# Side-chain changes in a minibinder against an FCP1 homology domain

The target was an FCP1 homology domain-containing protein from Ignavibacteriota.

Target sequence: MKILLDIDDTALITKDRGKTWSEHPLLRALINQYDVVLYSGNPEIAKYHKEWKTKGYIPKGSDYLPKAEVLIDNDSDLWKETVEVKKCYKSIDSFLKSTRKQK

Starting binder sequence: SLRIFLLRLQRKLMQLFLEGRLTWEGVIELVRDFFRENGLPERLGEVVIEKIRRSEDFKEFLALFEKFGVPRAYGVFKPVIRAALDTLKAN

Computed backbone of the complex, before any changes:
């Protein structure tokens, strides 16, 4: 299963409005279980791709139309317009919860 | 289309950042130029600018970007893109 994953407020979380950031507790589990491609406007997208060893990365703003099964993005109401996916989730948590219900 | 608009706006914000002009004044000029260049009503560009001016997220993330640089740049982009999209969807 191929997943497009946002960085800010999705893979990286903040509790202080962007002063400090940490990895989502389930980020590494997600990347190890699925074919994760980063899809983000974060200027450091290539750095996180290398650090997290994702399958690839696509900067938001390219002319390329990303295609996957899933988009995980806290702003998916905005960014679903820029991708071709079957389903959107606003968080890693909500995606993983949905997989526990699959047969 | 809305997809192309979002992608172009994100690209312009990245260019503004790479040019060292990710500032309050740079963003205002970008929004005005972007609406004009895309044949959109000038008054909608001014509505977007006012939304950005009132945005606590924009103010805070711009200040954080000025202190910490690149790791905070996308925090500045998001309120701009949100304001533009919200304005277009309302009109």
């Amino acid at each position: 299963m191929k997943i497009l994953l946002d960085i800010d407020d999705t893979a990286l979380i903040t509790k202080d409005r962007g002063k400090t950031w940490s990895e989502h507790p389930l980020l590494r589990a997600l990347i190890n279980q699925y074919d994760v491609v980063l899809y983000s406007g974060n200027p450091e997208i290539a750095k996180y791709h290398k650090e997290w060893k994702t399958k690839g990365y696509i900067p938001k703003g390219s002319d390329y139309l990303p295609k996957a099964e899933v988009l995980i993005d806290n702003d998916s109401d905005l960014w679903k317009e820029t991708v071709e996916v079957k389903k959107c989730y606003k968080s890693i948590d909500s995606f993983l919860k949905s997989t526990r219900k699959q047969k | 289309s809305l997809r192309i608009f979002l992608l172009r706006l994100q690209r312009k914000l990245m260019q503004l950042f790479l040019e060292g002009r990710l500032t309050w004044e740079g963003v205002i000029e970008l929004v005005r130029d972007f609406f004009r260049e895309n044949g959109l009503p000038e008054r909608l560009g001014e509505v977007v600018i006012e939304k950005i001016r009132r945005s606590e997220d924009f103010k805070e993330f711009l200040a954080l970007f000025e202190k910490f640089g690149v790791p905070r740049a996308y925090g500045v982009f998001k309120p701009v893109i949100r304001a533009a999209l919200d304005t277009l969807k309302a009109n």

All structures and outcomes described here were computed from models of the interface, not measured.

## Step 1: p.Phe77Tyr

The binder change p.Phe77Tyr was computed to be unfavorable. Phe77, in helix 5, had only grazed target Gly41 and Pro43. The tyrosine variant could not be placed reliably, so no contacts explained the cost of the added hydroxyl. The starting design remained the baseline.

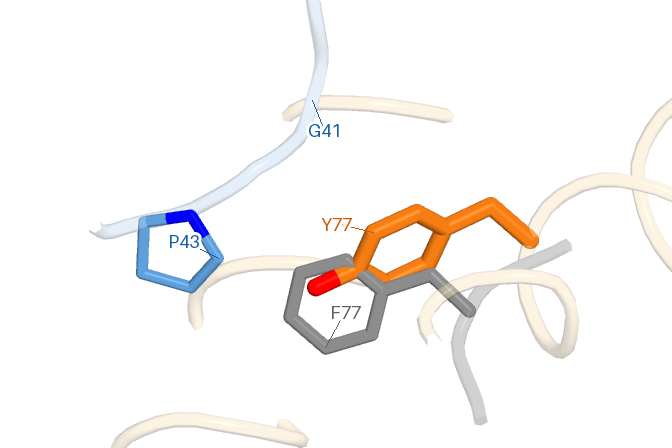
Binder change p.Phe77Tyr beside target Gly41 and Pro43, with the old side chain gray, the new one orange and target residues blue. These views use one predicted model apiece and draw its polar contacts as dashes; the text follows the consensus of the predictions, so the two can differ.

## Step 2: p.Asp57Tyr and p.Tyr74Ile

With p.Asp57Tyr and p.Tyr74Ile, the binder was predicted to bind worse. Asp57 had formed a salt bridge with target Arg17, while Tyr74 had lain against target Asp8, Gly41 and Asn42 and hydrogen-bonded to Lys60. Neither replacement could supply the same polar interaction, but no dependable pose emerged, and both were dropped.

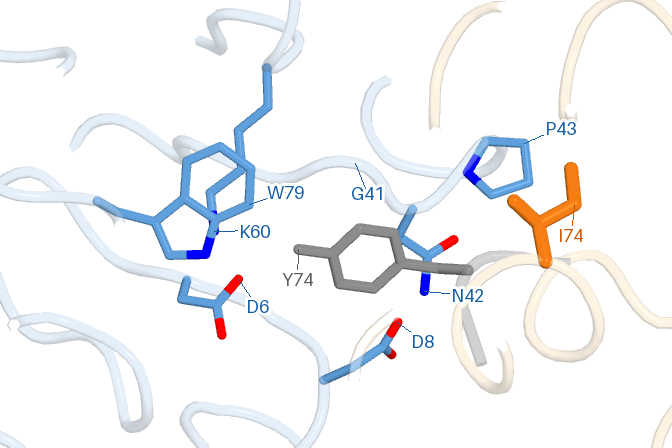
Binder change p.Tyr74Ile near target Asp8, Gly41, Asn42 and Lys60.

## Step 3: p.Phe77Ile

Predicted binding was essentially unchanged by p.Phe77Ile. Isoleucine lost the faint contact with target Gly41 and Pro43, suggesting that it had contributed little. The baseline kept Phe77.

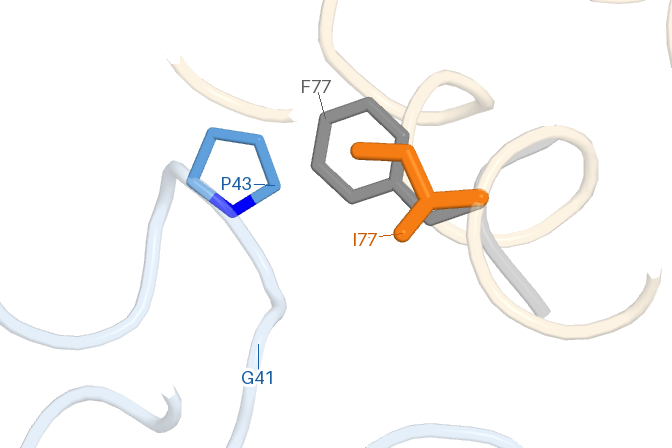
Binder change p.Phe77Ile beside target Gly41 and Pro43.

## Step 4: p.Lys78Arg

The change p.Lys78Arg was computed to be neutral. Both side chains formed salt bridges with target Asp9 and Asp75, so either positive group appeared to suit this acidic patch. Lys78 stayed.

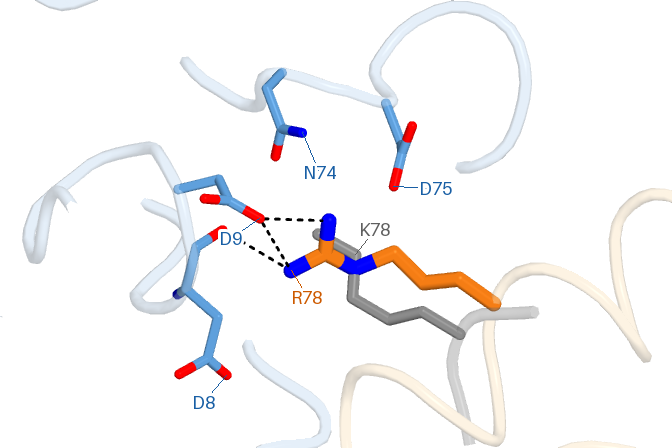
Binder change p.Lys78Arg with target Asp8, Asp9, Asn74 and Asp75.

## Step 5: p.Phe61Lys

The p.Phe61Lys variant was predicted to bind far better and became the baseline. Phe61, in helix 4, had rested against target Arg17, whereas lysine only brushed Arg17 and Gly18. Binder Asp57 lost its salt bridge to Arg17, but binder Leu6 reached target Trp79, and binder Lys78 gained hydrogen bonds to target Asn74 and the Asp8 backbone. Removing the ring may have let the binder settle better elsewhere.

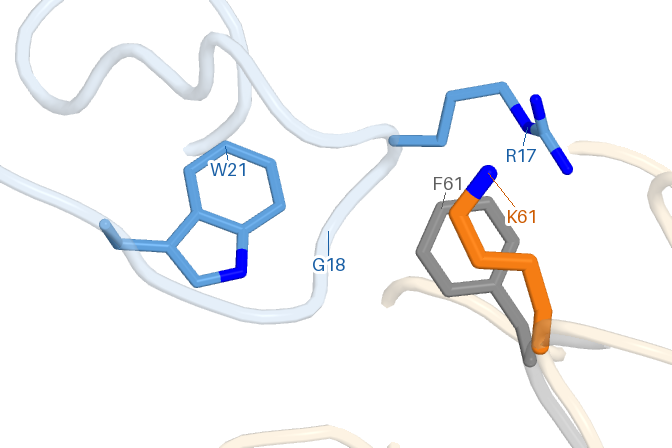
Binder change p.Phe61Lys near target Arg17, Gly18 and Trp21.

## Step 6: p.Leu7Met and p.Arg72Asp

Together, p.Leu7Met and p.Arg72Asp were computed to be strongly unfavorable and were discarded. Leu7 had touched target Gly61 and Thr82, and Arg72 had hydrogen-bonded to the backbone of target Gly18 and Lys19. An aspartate side chain could not donate such bonds, a plausible cost, although the variant gave no trustworthy pose to inspect.

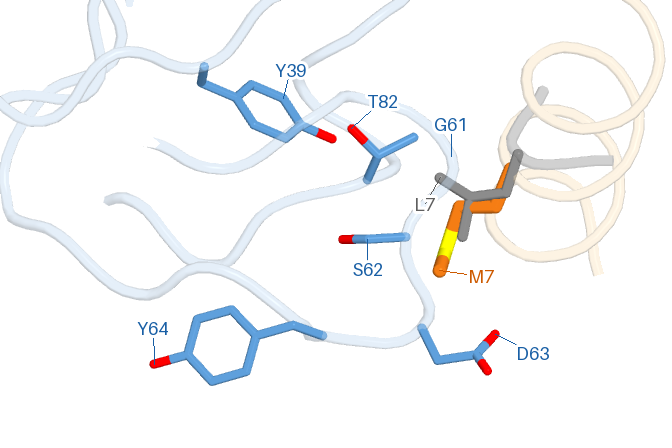
Binder change p.Leu7Met near target Gly61, Ser62 and Thr82.

## Step 7: p.Leu7Ile and p.Val70Arg

The pair p.Leu7Ile and p.Val70Arg was computed to be favorable and entered the baseline. Ile7, in helix 1, kept contact with target Gly61 but lost Thr82. Val70 had simply leaned on target Glu44; arginine formed a salt bridge with it, lay along target Pro43 and hydrogen-bonded to that proline's backbone. These additions offered a likely explanation, though neither change was tested alone.

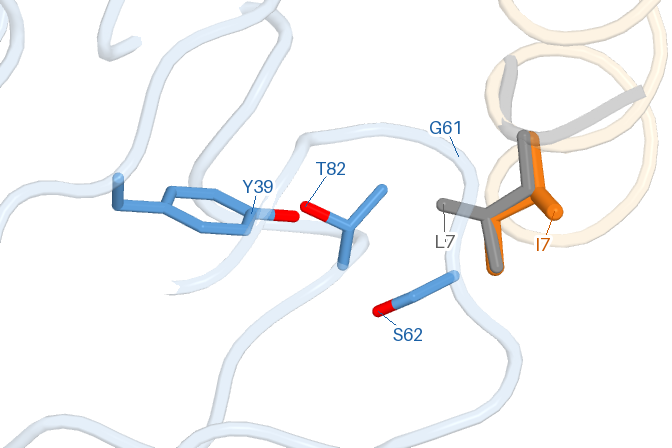
Binder change p.Leu7Ile with target Tyr39, Gly61, Ser62 and Thr82.

## Step 8: p.Leu64Glu and p.Arg70Tyr

Much worse binding was predicted for p.Leu64Glu with p.Arg70Tyr, so the baseline stood. Leu64 had covered target Gly18 and Lys19, which glutamate scarcely reached. Tyr70 preserved the packing and the hydrogen bond to target Pro43, but not the salt bridge with Glu44. Lost nonpolar contact, lost charge pairing or both could have been responsible.

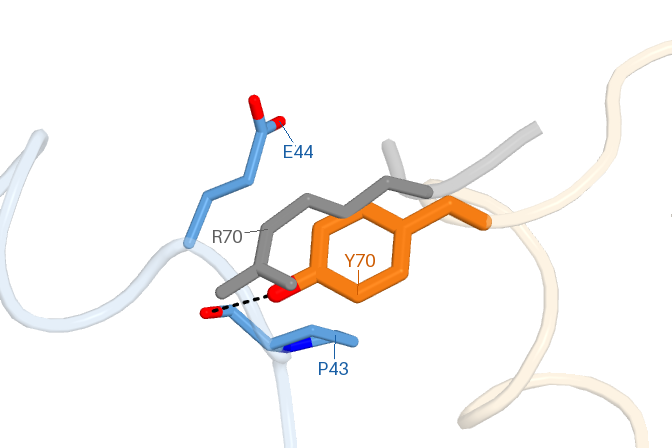
Binder change p.Arg70Tyr beside target Pro43 and Glu44.

## Step 9: p.Lys61Trp

On its own, p.Lys61Trp was computed to be highly unfavorable, and Lys61 was retained. Where lysine had skimmed target Arg17, tryptophan pressed against Arg17, Gly18 and Trp21. Binder Asp57 regained its salt bridge, but Leu6 lost target Trp79 and Lys78 lost its bond to target Asp8. As with phenylalanine, a ring here seemed to gain local contact at the expense of the wider interface.

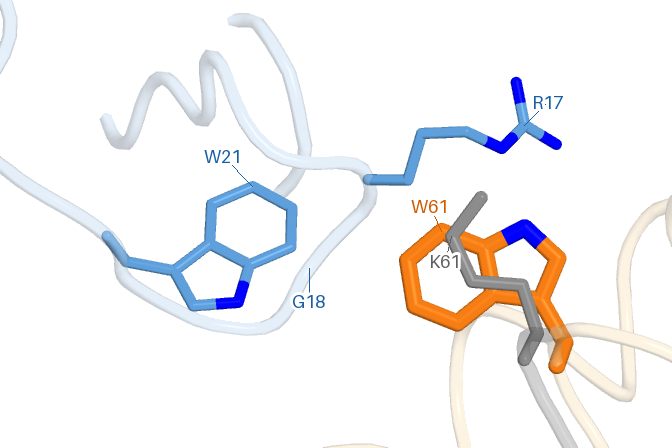
Binder change p.Lys61Trp with target Arg17, Gly18 and Trp21.

## Step 10: p.Met14Gly and p.Arg72Leu

A variant carrying p.Met14Gly and p.Arg72Leu was predicted to bind far worse and was set aside. Glycine gave up methionine's contact with target Pro43, which binder Ala73 also lost. Leu72 only grazed target Gly18 and Trp21, without arginine's backbone hydrogen bonds. Contacts with two target loops thus weakened at once, leaving the blame unresolved.

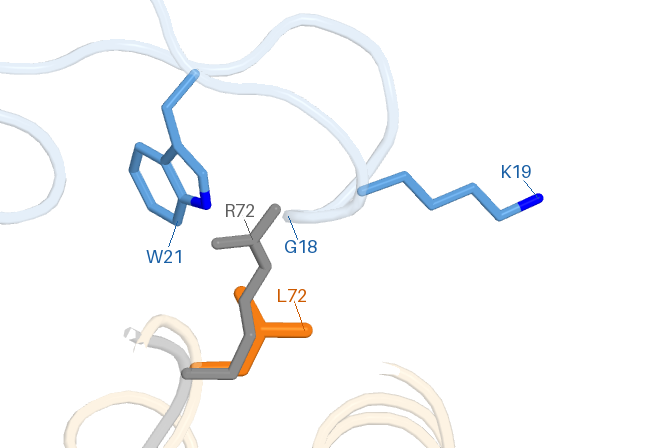
Binder change p.Arg72Leu near target Gly18, Lys19 and Trp21.

## Step 11: p.Met14Val

The single change p.Met14Val was computed to be very unfavorable. Methionine had reached from helix 1 to target Pro43, whereas valine made no lasting target contact. The branched side chain was probably too short to meet the proline ring. Met14 stayed.

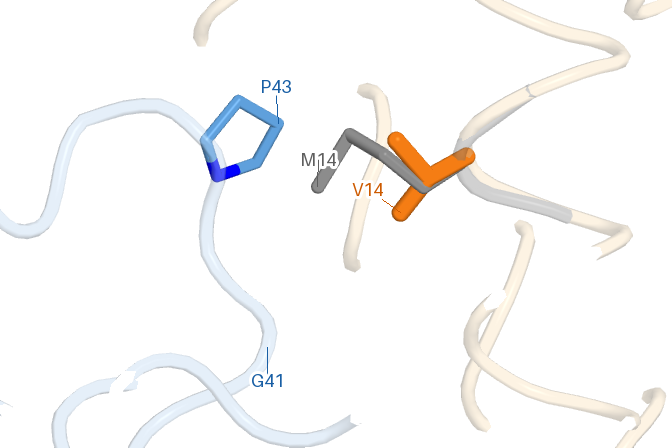
Binder change p.Met14Val beside target Gly41 and Pro43.

## Step 12: p.Arg72Val and p.Phe77Leu

Combining p.Arg72Val with p.Phe77Leu gave far worse predicted binding, and neither was kept. Val72 touched target Gly18 but could not hydrogen-bond to that loop, and Leu77 lost a faint contact with target Gly41. Since isoleucine had been tolerated at position 77, the loss of Arg72 was the likelier cause.

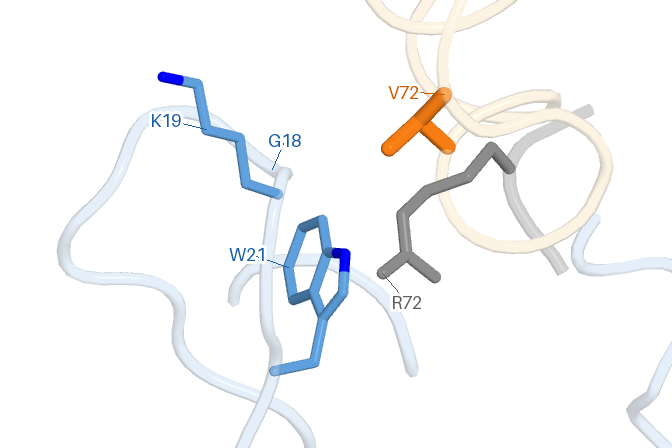
Binder change p.Arg72Val near target Gly18, Lys19 and Trp21.

## Step 13: p.Arg70Val and p.Arg72Gly

The changes p.Arg70Val and p.Arg72Gly were computed to be strongly unfavorable, leaving the baseline intact. Val70 retained only packing against target Glu44, and Gly72 had no stable target contact. The salt bridge to Glu44 and the hydrogen bonds to target Pro43, Gly18 and Lys19 all disappeared, which plausibly accounted for the drop.

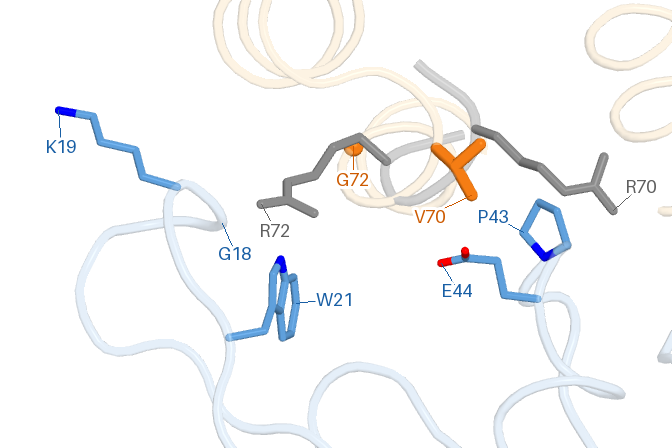
Binder changes p.Arg70Val and p.Arg72Gly with target Gly18, Lys19, Pro43 and Glu44.

## Step 14: p.Ala73Trp

With p.Ala73Trp, the design was predicted to bind much worse. Alanine had touched target Pro43, and tryptophan spread onto Gly41 and Asn42 as well. Meanwhile, binder Arg3 lost target Glu81 and binder Leu6 lost target Trp79, suggesting that the bulk shifted helix 1 on the target. Ala73 was retained.

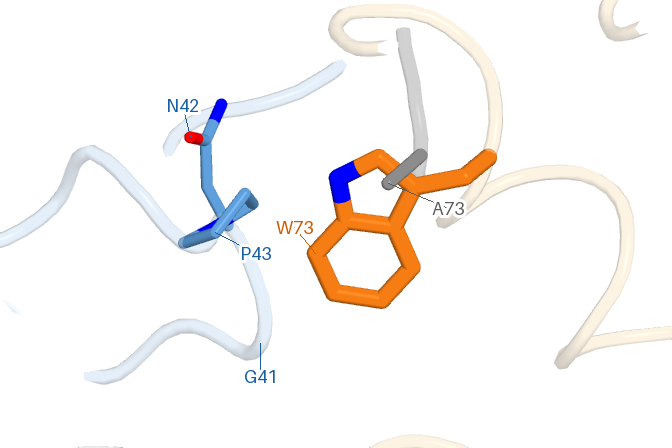
Binder change p.Ala73Trp beside target Gly41, Asn42 and Pro43.

## Step 15: p.Tyr74Gln and p.Leu85Tyr

Better binding was predicted for p.Tyr74Gln with p.Leu85Tyr, and both joined the baseline. Gln74 still sat against target Asp8, Gly41 and Asn42, without tyrosine's hydrogen bond to Lys60. Tyr85 kept leucine's contact with target Leu78 and added a hydrogen bond to the Asp77 backbone.

Binder Leu6 and Ile81 also gained contacts with target Glu81 and Leu78, respectively. A closer fit to this helical stretch may have outweighed the loss of binder Gln10's bond to target Gly41 and Lys78's salt bridge to target Asp75. Neither change could be credited separately.

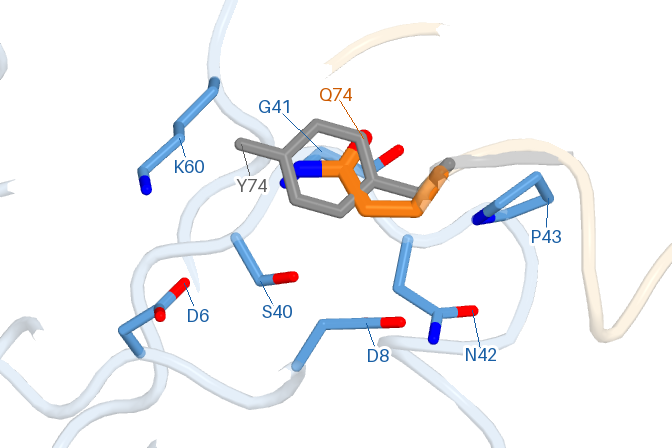
Binder change p.Tyr74Gln near target Asp8, Gly41, Asn42 and Lys60.

## Step 16: p.Met14Arg and p.Leu64Ile

The pair p.Met14Arg and p.Leu64Ile left predicted binding about the same and was not adopted. Ile64 covered target Gly18 and Lys19 as leucine had, and binder Arg72 gained contact with target Trp21. Arg14 met target Pro43 more lightly than methionine, but its length may have preserved some of what valine had lost.

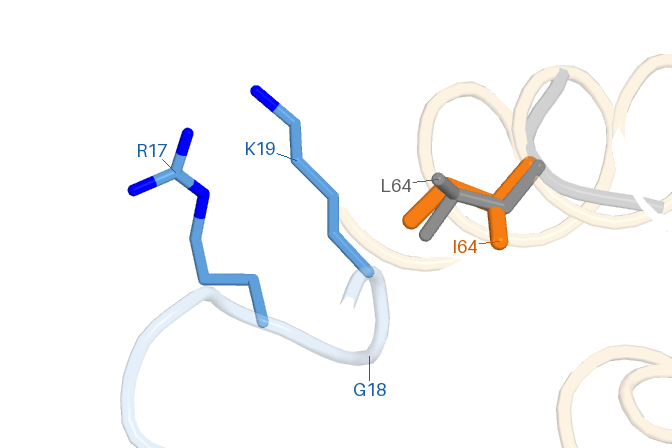
Binder change p.Leu64Ile with target Arg17, Gly18 and Lys19.

## The resulting design and the target's preferences

The best design came from step 15 and was predicted to bind far better than the start, with a confidently modelled interface. It carried p.Leu7Ile, p.Phe61Lys, p.Val70Arg, p.Tyr74Gln and p.Leu85Tyr.

Final binder sequence: SLRIFLIRLQRKLMQLFLEGRLTWEGVIELVRDFFRENGLPERLGEVVIEKIRRSEDFKEKLALFEKFGRPRAQGVFKPVIRAAYDTLKAN

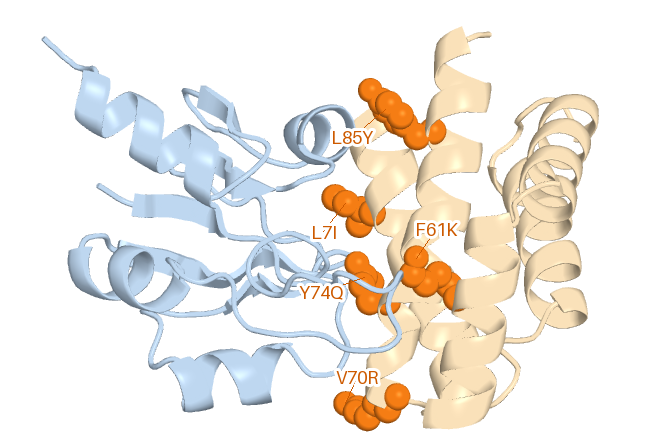
The whole final complex, with the target pale blue, the binder pale orange and side chains that differ from the start as orange spheres.

Binder helices 1 and 5 carried most of the modelled interface. Around target Pro43 and Glu44, the predictions favored a long side chain such as methionine at binder position 14, a small one at 73 and arginine at 70. At target Gly18 and Lys19, they favored arginine's hydrogen bond donors at 72 and an aliphatic residue at 64. Lysine or arginine at 78 suited the acidic patch, while Gln74 and Tyr85 were favored as a pair. The evidence for positions 7, 64, 70, 72, 74 and 85 came only from combined changes, and the salt bridges of binder Arg11 and Arg82 went untested.

The predictions favored lysine over an aromatic ring at 61, and argued against tryptophan at 73, tyrosine at 77, shortening residue 14 or replacing Arg72. Extra local packing was best avoided where it cost contacts elsewhere on the target.